The target is a bacterial DUF5615 domain-containing protein, with this sequence: MRFLVDAQLPPALARWLDVQGHEAKHVVDLDMAAASDASIWSRASEERAVIVTKDEDFAVWRTAVDGPVPVIVWLRFGNTRRSELLRRFEVLLPQIMSAMDAGETLIEIE

Our starting antibody Fv, numbered sequentially along each chain, is: VH: EVQLVESGGGLVQPGGSLRLSCAASGFTLSKNAMTWVRQAPGKGLEWVSVIGLGDKTYYADSVKGRFTISRHNSKNTLFLQMNSLRAEDTAVYYCARLKSLFELDVWGQGTTVTVSS VL: DIQMTQSPSSLSASVGDRVTITCRASQSIDDFLNWYQQKPGKAPKLLIFAADNLQTGAPSRFSGSGSGTDFTLTISSLQPEDFATYYCQQFHQAPTLTFGQGTKLEIK

Co-folded model of the target and the binder:
């Protein structure tokens, strides 16, 4: 899988996904740390990457676009320590992968 | 019982090569990220290399281009091929298992590499 | 490059003392810090992960705290088996891992 991790999430999440055998970049790795949500969307569409984000805007934008959209993993953990975010993502990754394999294009995690 | 056992250390001349092995038992090595960490005599710990799932590899700048991390799944064994060895590579070499918070939860006992004329 | 500086480099203490060891990062590393204990002639052993989580099997007298740039490891009542060298390790720049230079704790 190819992942693009949004600026609000820690770079270590992308690093962990990469170590797990996926292809993962954090926006800071692409010199996009200040990039708009539109730029992140465009980059993910070009690369056929899954967007990992805390931002509900990506979920909203899916409904406004005709044609194929990037898969969105939307983390709704609230105010969570950054290390706890990594740990919870690790626990849930098998279910996230299974949902994507089943054709889901918005995977919402609470 | 989860265990890691390093071997293959020894005395080698500068410019020489050496291959370290790390045998894993009690877990499947190919389903875990694995790392090498070294400790020069009287010095602290220094990260050397990581191998991830799908055999993605990462190296410290000090060893990049000279060292190669690899593994053999059927033997449940991790390797470190060390080429173009230098005096500053003299250390005890540990293998360790890497977890999701990049903590090293299981370590081997270490194997000693000495690079001298 | 993130540098990790431990303080003090060494200290002497008596059994029963409260001991505090610090680790400072050159830039913010969130709570992305692990602590290890190493006894002479032995491999390091994981003690605390993610700043303040005690590893299974580690004694409850050990605790960690901090975030950002300043972290502490505390031993509430020093025991004879706690005389060792302690290392912090950051993972903010994973898979690049950086260890502090170590703090040697000696018996007084």
């Amino acid at each position: 899988m190819r992942f693009l991790v949004d600026a609000q999430l820690p770079p270590a999440l992308a690093r962990w996904l990469d170590v797990q055998g996926h292809e993962a970049k954090h926006v800071v790795d692409l010199d996009m740390a200040a990039a708009s949500d539109a730029s992140i969307w465009s980059r993910a569409s070009e690369e056929r990457a899954v967007i990992v984000t805390k931002d509900e805007d990506f979920a909203v934008w899916r409904t406004a676009v005709d044609g194929p959209v990037p898969v969105i993993v939307w983390l709704r953990f609230g105010n969570t320590r950054r290390s706890e975010l990594l740990r919870r993502f690790e626990v849930l990754l098998p279910q996230i992968m299974s949902a994507m394999d089943a054709g889901e294009t918005l995977i919402e995690i609470e | 019982e989860v265990q890691l056992v390093e071997s293959g250390g020894g005395l080698v001349q500068p410019g020489g090569s050496l291959r370290l092995s790390c045998a894993a038992s009690g877990f499947t090595l190919s389903k875990n990220a694995m790392t090498w960490v070294r400790q020069a005599p009287g010095k602290g710990l220094e990260w050397v290399s990581v191998i991830g799932l799908g055999d993605k590899t990462y190296y410290a700048d000090s060893v990049k281009g000279r060292f190669t991390i690899s593994r053999h799944n059927s033997k449940n064994t991790l390797f470190l091929q060390m080429n173009s060895l230098r005096a500053e590579d003299t250390a005890v070499y540990y293998c360790a298992r890497l977890k999701s918070l990049f903590e090293l939860d299981v370590w081997g006992q270490g194997t000693t590499v000495t690079v001298s004329s | 490059d993130i540098q990790m500086t431990q303080s003090p480099s060494s200290l002497s203490a008596s059994v029963g003392d409260r001991v505090t060891i610090t680790c400072r990062a050159s830039q913010s590393i969130d709570d992305f810090l692990n602590w290890y204990q190493q006894k002479p002639g032995k491999a390091p052993k994981l003690l605390i992960f993610a700043a303040d989580n005690l590893q299974t099997g580690a004694p409850s007298r050990f605790s960690g705290s901090g975030s950002g740039t300043d972290f502490t490891l505390t031993i509430s009542s020093l025991q004879p088996e706690d005389f060792a060298t302690y290392y912090c390790q950051q993972f903010h720049q994973a898979p690049t891992l950086t260890f502090g230079q170590g703090t040697k704790l000696e018996i007084k």

The structures and binding outcomes here are all predictions, with no affinity measurements behind them.

We begin with heavy-chain p.Ser100Ala, in CDR-H3, and predicted binding is essentially unchanged. Serine lies against the target's Trp16 and Glu90 and hydrogen bonds to the glutamate. Alanine keeps both neighbours but cannot make that bond, and a backbone hydrogen bond from light-chain Ala94 to target Arg15 also goes. The hydroxyl seems dispensable. The starting antibody remains our reference, the best design so far.

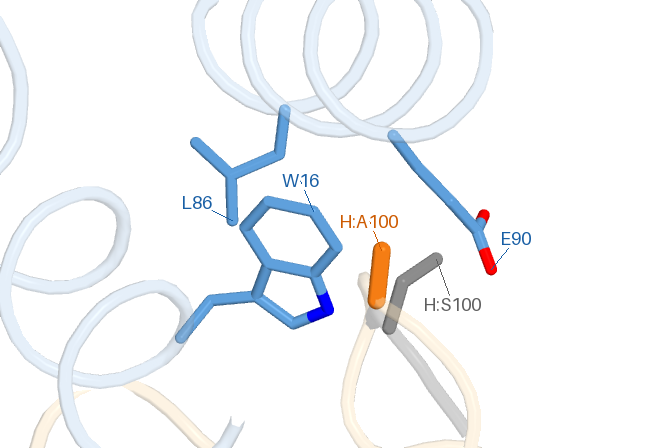
Heavy-chain p.Ser100Ala, with the old side chain in gray, the new one in orange, and target Trp16, Leu86 and Glu90 in blue. Here and below, any dashes link polar atoms that lie close in one sampled model; a bond that most other predictions lack is treated as absent in the text.

Next comes heavy-chain p.Phe102Leu + light-chain p.Ala94Pro, which reduces predicted binding. In CDR-H3, the phenylalanine ring rests on target Arg15 and Trp16, whereas leucine finds no lasting partner. In CDR-L3, proline touches Arg15 but gives up alanine's backbone hydrogen bond. Light-chain Pro95 also leaves Arg15, and light-chain Asp30 loses its salt bridge to target Arg82. The missing ring is a plausible cause, but we cannot separate the two mutations.

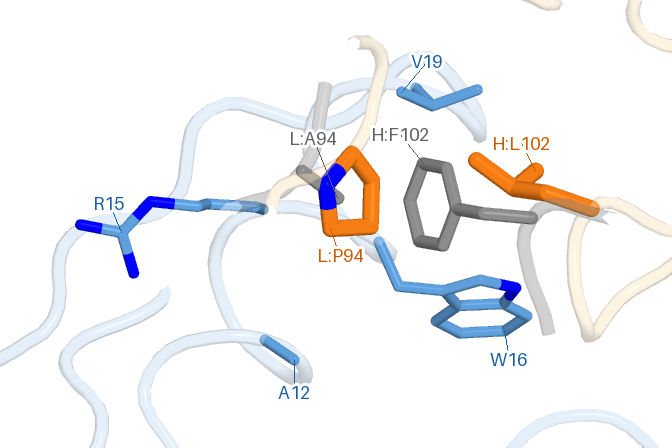
Heavy-chain p.Phe102Leu + light-chain p.Ala94Pro beside target Ala12, Arg15, Trp16 and Val19.

In CDR-H2, with heavy-chain p.Gly52Ser + p.Tyr58His, predicted binding is reduced. Histidine preserves tyrosine's hydrogen bond to target Asp18 but no longer covers Val19, which the new serine now contacts. Light-chain Ala94 gains contact with target Arg15, while light-chain Asp30 again loses its salt bridge. Perhaps serine is a poor substitute for a ring against valine.

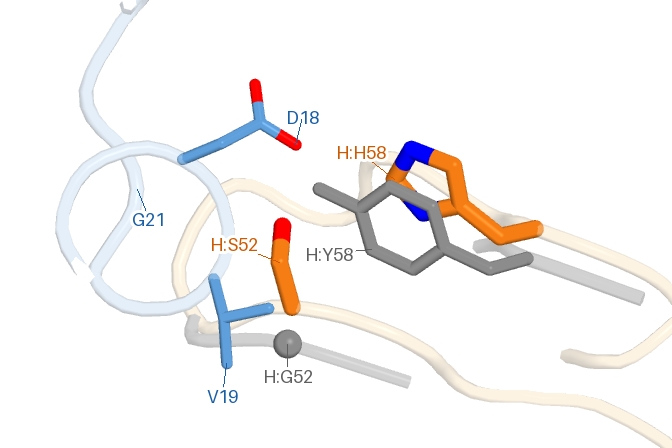
Heavy-chain p.Gly52Ser + p.Tyr58His near target Asp18, Val19 and Gly21.

What about heavy-chain p.Gly52Ala alone? Predicted binding is reduced here too. Glycine only grazes target Val19, and the added methyl settles against it, but heavy-chain Tyr58 loses both its Val19 contact and its hydrogen bond to target Asp18. This suggests that even a small side chain competes with the tyrosine for room.

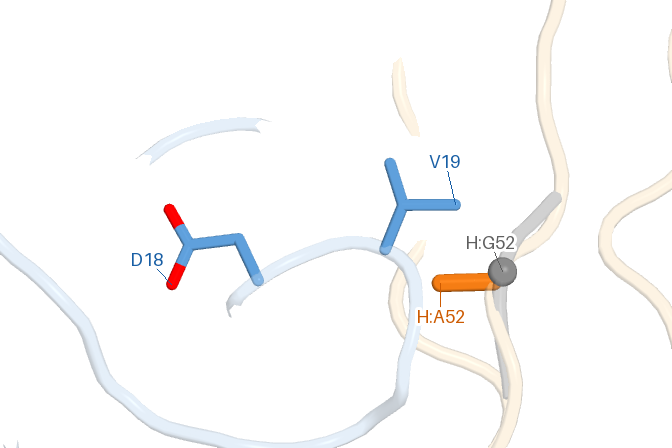
Heavy-chain p.Gly52Ala with target Asp18 and Val19.

Over in CDR-L1, light-chain p.Asp31Tyr reduces predicted binding. Aspartate forms a salt bridge with target Arg81 and hydrogen bonds to both the backbone and side chain of Ser83. Tyrosine holds on to nothing in their place. Nearby, light-chain Phe32 comes away from target Ser83 and Leu86, and light-chain Ala50 loses its backbone hydrogen bond to Arg81.

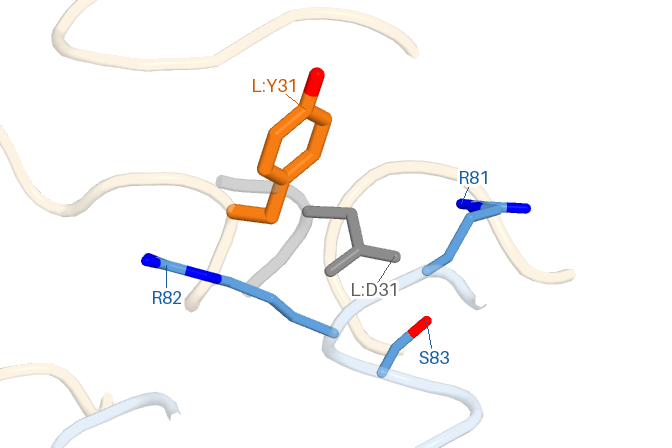
Light-chain p.Asp31Tyr facing target Arg81, Arg82 and Ser83.

We return to CDR-H3 for heavy-chain p.Ser100Val, and predicted binding is improved. Valine drops the hydrogen bond to target Glu90, stays against Trp16 and Glu90, and also reaches Leu86 and Arg87. Heavy-chain Leu101 picks up Arg87 too, although light-chain Ala94 and Pro95 lose interactions with target Arg15. Since alanine makes no difference, the gain probably comes from valine's branched, nonpolar side chain filling more space. This design becomes the reference.

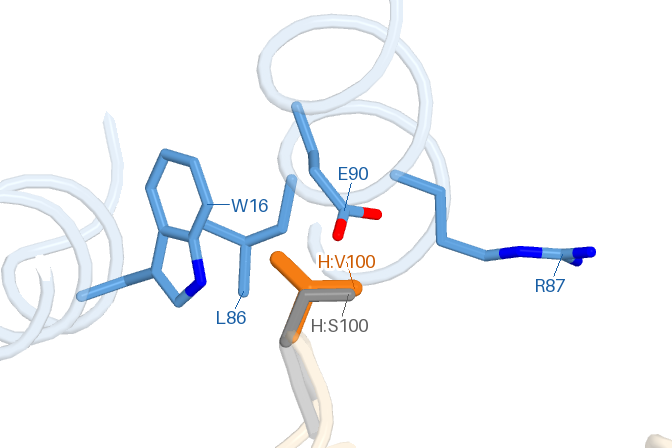
Heavy-chain p.Ser100Val among target Trp16, Leu86, Arg87 and Glu90.

On that background, heavy-chain p.Gly52Leu + light-chain p.Phe49Tyr greatly reduces predicted binding. In the reference, the glycine just brushes target Val19, and the framework phenylalanine just brushes target Arg87. The new complex cannot be modelled reliably, so we have no contacts to explain the result. Crowding by leucine would fit the earlier designs at position 52, but that is conjecture.

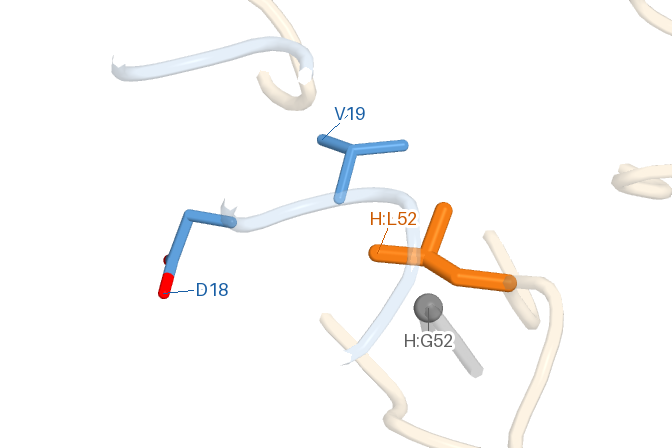
Heavy-chain p.Gly52Leu next to target Asp18 and Val19.

With light-chain p.Asp31Gly, we see reduced predicted binding. Removing the side chain removes its bonds to target Arg81 and Ser83, and the flanking light-chain Asp30 and Phe32 lose packing as well. Heavy-chain Lys99 gains a salt bridge to target Glu90, apparently too little to compensate.

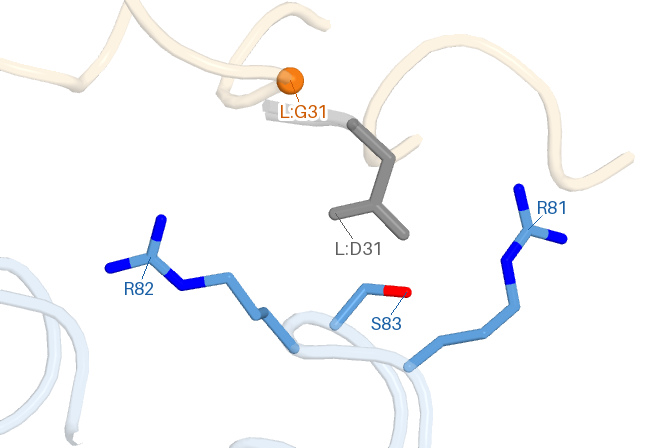
Light-chain p.Asp31Gly alongside target Arg81, Arg82 and Ser83.

Heavy-chain p.Leu101Met, in CDR-H3, leaves predicted binding about where it is. Methionine covers the same target residues as leucine: Ser83, Leu86 and Arg87. Light-chain Ala94 recovers its bond to target Arg15, while heavy-chain Val100 slips off Arg87. Either hydrophobic side chain seems to serve, and the reference keeps leucine.

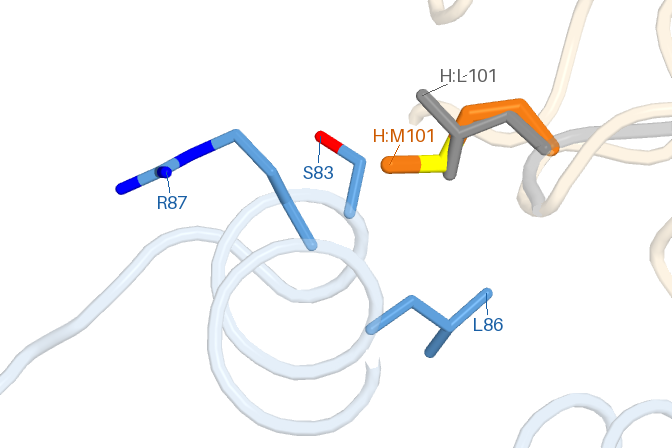
Heavy-chain p.Leu101Met with target Ser83, Leu86 and Arg87.

Now take light-chain p.Asn53Ser + p.Phe91Tyr, in CDR-L2 and CDR-L3. Predicted binding is reduced. The shorter serine loses asparagine's faint contact with target Arg87. Tyrosine skims target Leu86, as phenylalanine does, along with Ala12 and Ser83, and light-chain Ala94 regains its bond to target Arg15. These small shifts do not really explain the decline.

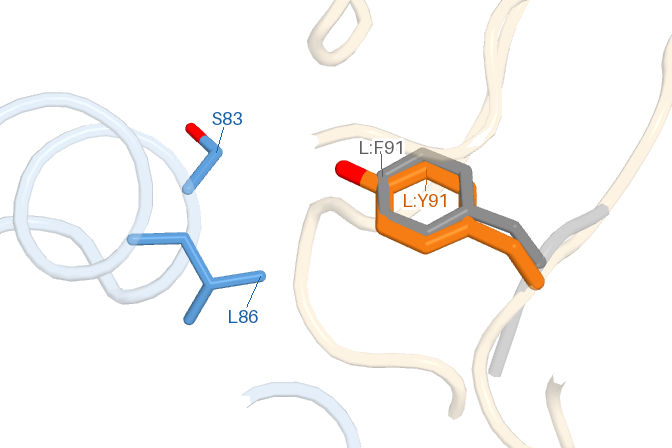
Light-chain p.Phe91Tyr near target Ser83 and Leu86.

Heavy-chain p.Tyr58Lys also gives reduced predicted binding. Tyrosine offers a hydroxyl to target Asp18 and a ring to Val19. You might expect lysine to pair with the aspartate, but it settles on neither residue. A complementary charge on a flexible chain seems unable to replace a well-placed ring.

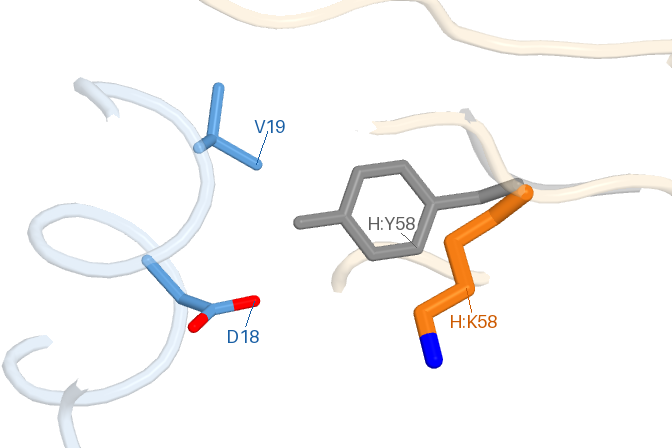
Heavy-chain p.Tyr58Lys opposite target Asp18 and Val19.

For light-chain p.Asp52Trp, in CDR-L2, predicted binding is much the same. The salt bridge to target Arg81 gives way to tryptophan lying against that arginine, and light-chain Asp31 and Ala50 lose their polar links to it. Aromatic rings often sit well on arginine, which may offset those losses. The reference retains aspartate.

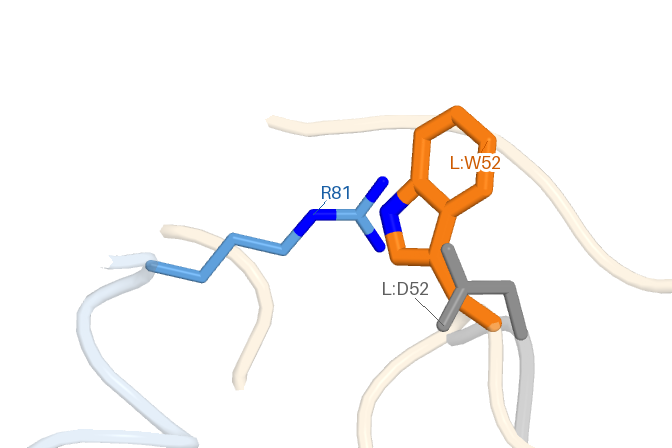
Light-chain p.Asp52Trp beside target Arg81.

Back in CDR-H3, heavy-chain p.Val100Ile + p.Phe102Val sharply reduces predicted binding. Isoleucine keeps target Trp16, Leu86 and Glu90 but misses Arg87. The phenylalanine, which in this reference lies on target Trp16 and Val19, becomes a valine with no stable contact, and heavy-chain Lys56 leaves target Gly21. Both designs that remove this ring fare worse, though each carries a second mutation.

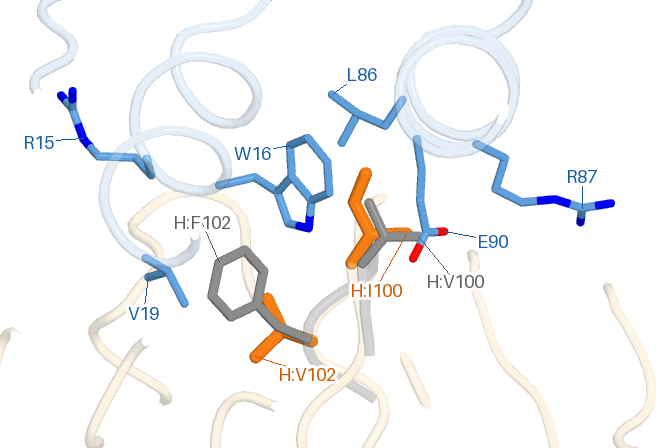
Heavy-chain p.Val100Ile + p.Phe102Val amid target Arg15, Trp16, Val19, Leu86, Arg87 and Glu90.

With light-chain p.Asp31Gln, predicted binding is reduced. Glutamine is polar, but longer than aspartate and uncharged. It makes only glancing contact with target Arg81 and none of the hydrogen bonds to Ser83. Light-chain Asp30, Phe32 and Ala50 also lose interactions along this stretch, so polarity alone appears insufficient.

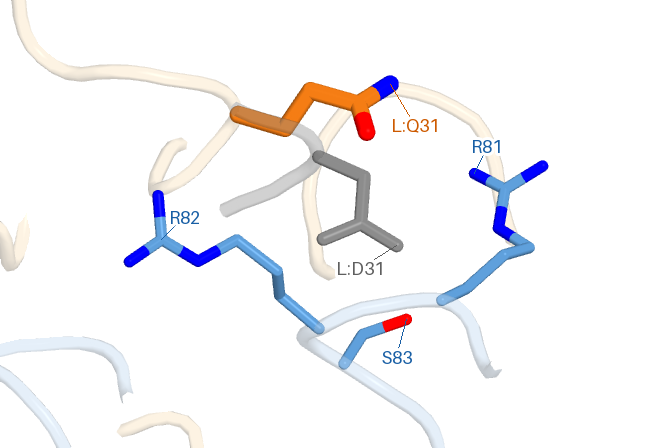
Light-chain p.Asp31Gln with target Arg81, Arg82 and Ser83.

Light-chain p.Phe49Asp + p.Ala94His improves predicted binding. At framework position 49, a ring that hardly reaches target Arg87 becomes a carboxylate that forms a salt bridge with it. Histidine, like the alanine it replaces, only brushes target Arg15, and light-chain Asp30 loses its salt bridge to target Arg82. The new charge pair is the likelier explanation, but no design isolates it. Both mutations enter the reference.

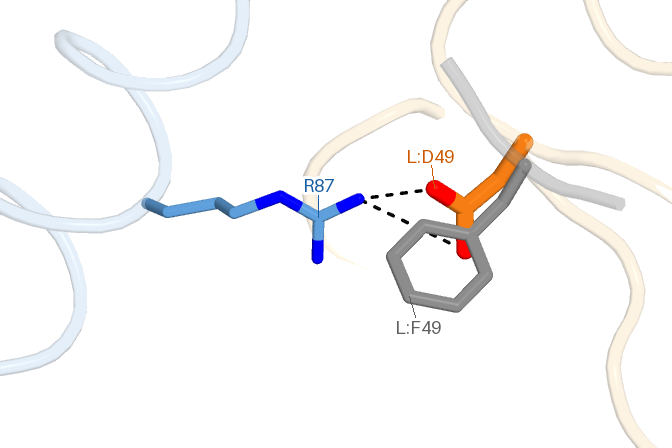
Light-chain p.Phe49Asp facing target Arg87.

From there we take light-chain p.Asp31Phe, and predicted binding is improved. Aspartate's polar bonds disappear, but phenylalanine nestles against target Pro10, Arg82, Ser83 and Leu86. Target Glu90 gains a salt bridge from heavy-chain Lys99 and a hydrogen bond from the backbone of heavy-chain Val100. Meanwhile, target Asp18 loses its salt bridge with heavy-chain Lys56 and its hydrogen bond with heavy-chain Tyr58, and heavy-chain Phe102 leaves target Val19.

So aspartate seems replaceable when its successor finds substantial contacts of its own, which tyrosine, glycine and glutamine do not. Why tyrosine differs so much is unclear: its hydroxyl may fit poorly, but it is also tested on a different reference. The phenylalanine is kept.

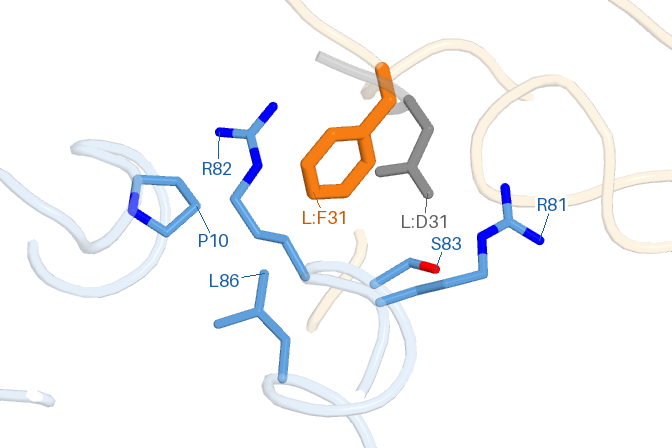
Light-chain p.Asp31Phe among target Pro10, Arg81, Arg82, Ser83 and Leu86.

That gives us the best design overall, heavy-chain p.Ser100Val + light-chain p.Asp31Phe + p.Phe49Asp + p.Ala94His. Its predicted binding is greatly improved over the start, and its interface is modelled with confidence.

Here is its sequence: VH: EVQLVESGGGLVQPGGSLRLSCAASGFTLSKNAMTWVRQAPGKGLEWVSVIGLGDKTYYADSVKGRFTISRHNSKNTLFLQMNSLRAEDTAVYYCARLKVLFELDVWGQGTTVTVSS VL: DIQMTQSPSSLSASVGDRVTITCRASQSIDFFLNWYQQKPGKAPKLLIDAADNLQTGAPSRFSGSGSGTDFTLTISSLQPEDFATYYCQQFHQHPTLTFGQGTKLEIK

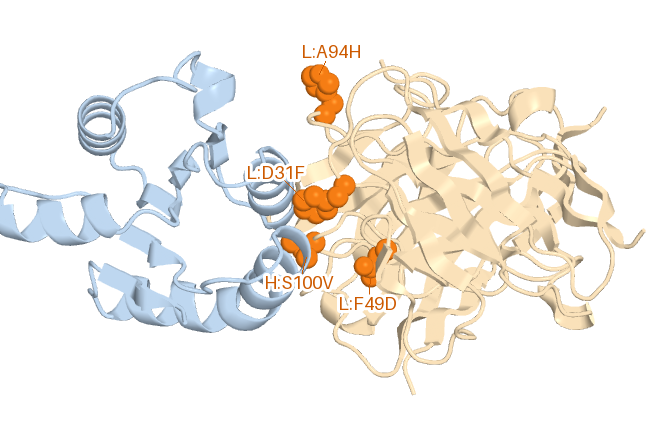
The whole final complex, with the target in pale blue, the binder in pale orange, and side chains that differ from the start as orange spheres.

What, then, does this target want? The predictions favor nonpolar packing across its helices. That means valine at heavy-chain 100 against target Trp16 and Leu86, leucine or methionine at heavy-chain 101, and probably phenylalanine at heavy-chain 102, over target Arg15 and Trp16. Light-chain Phe31 and Phe32 extend this surface to target Pro10.

Around that core, they favor complementary charges: light-chain Asp30, Asp49 and Asp52 meet target Arg82, Arg87 and Arg81, respectively, and heavy-chain Lys99 meets target Glu90. Tryptophan does about as well at light-chain 52. At target Val19, the preferred arrangement is a backbone hydrogen bond from heavy-chain Leu53 and the ring of heavy-chain Tyr58, with glycine at heavy-chain 52.

The predictions argue against adding a side chain to that glycine, trading the rings at heavy-chain 58 and 102 for smaller or more flexible groups, or placing tyrosine, glycine or glutamine at light-chain 31. In these models, giving up a polar bond pays off when the new side chain packs more broadly against the target.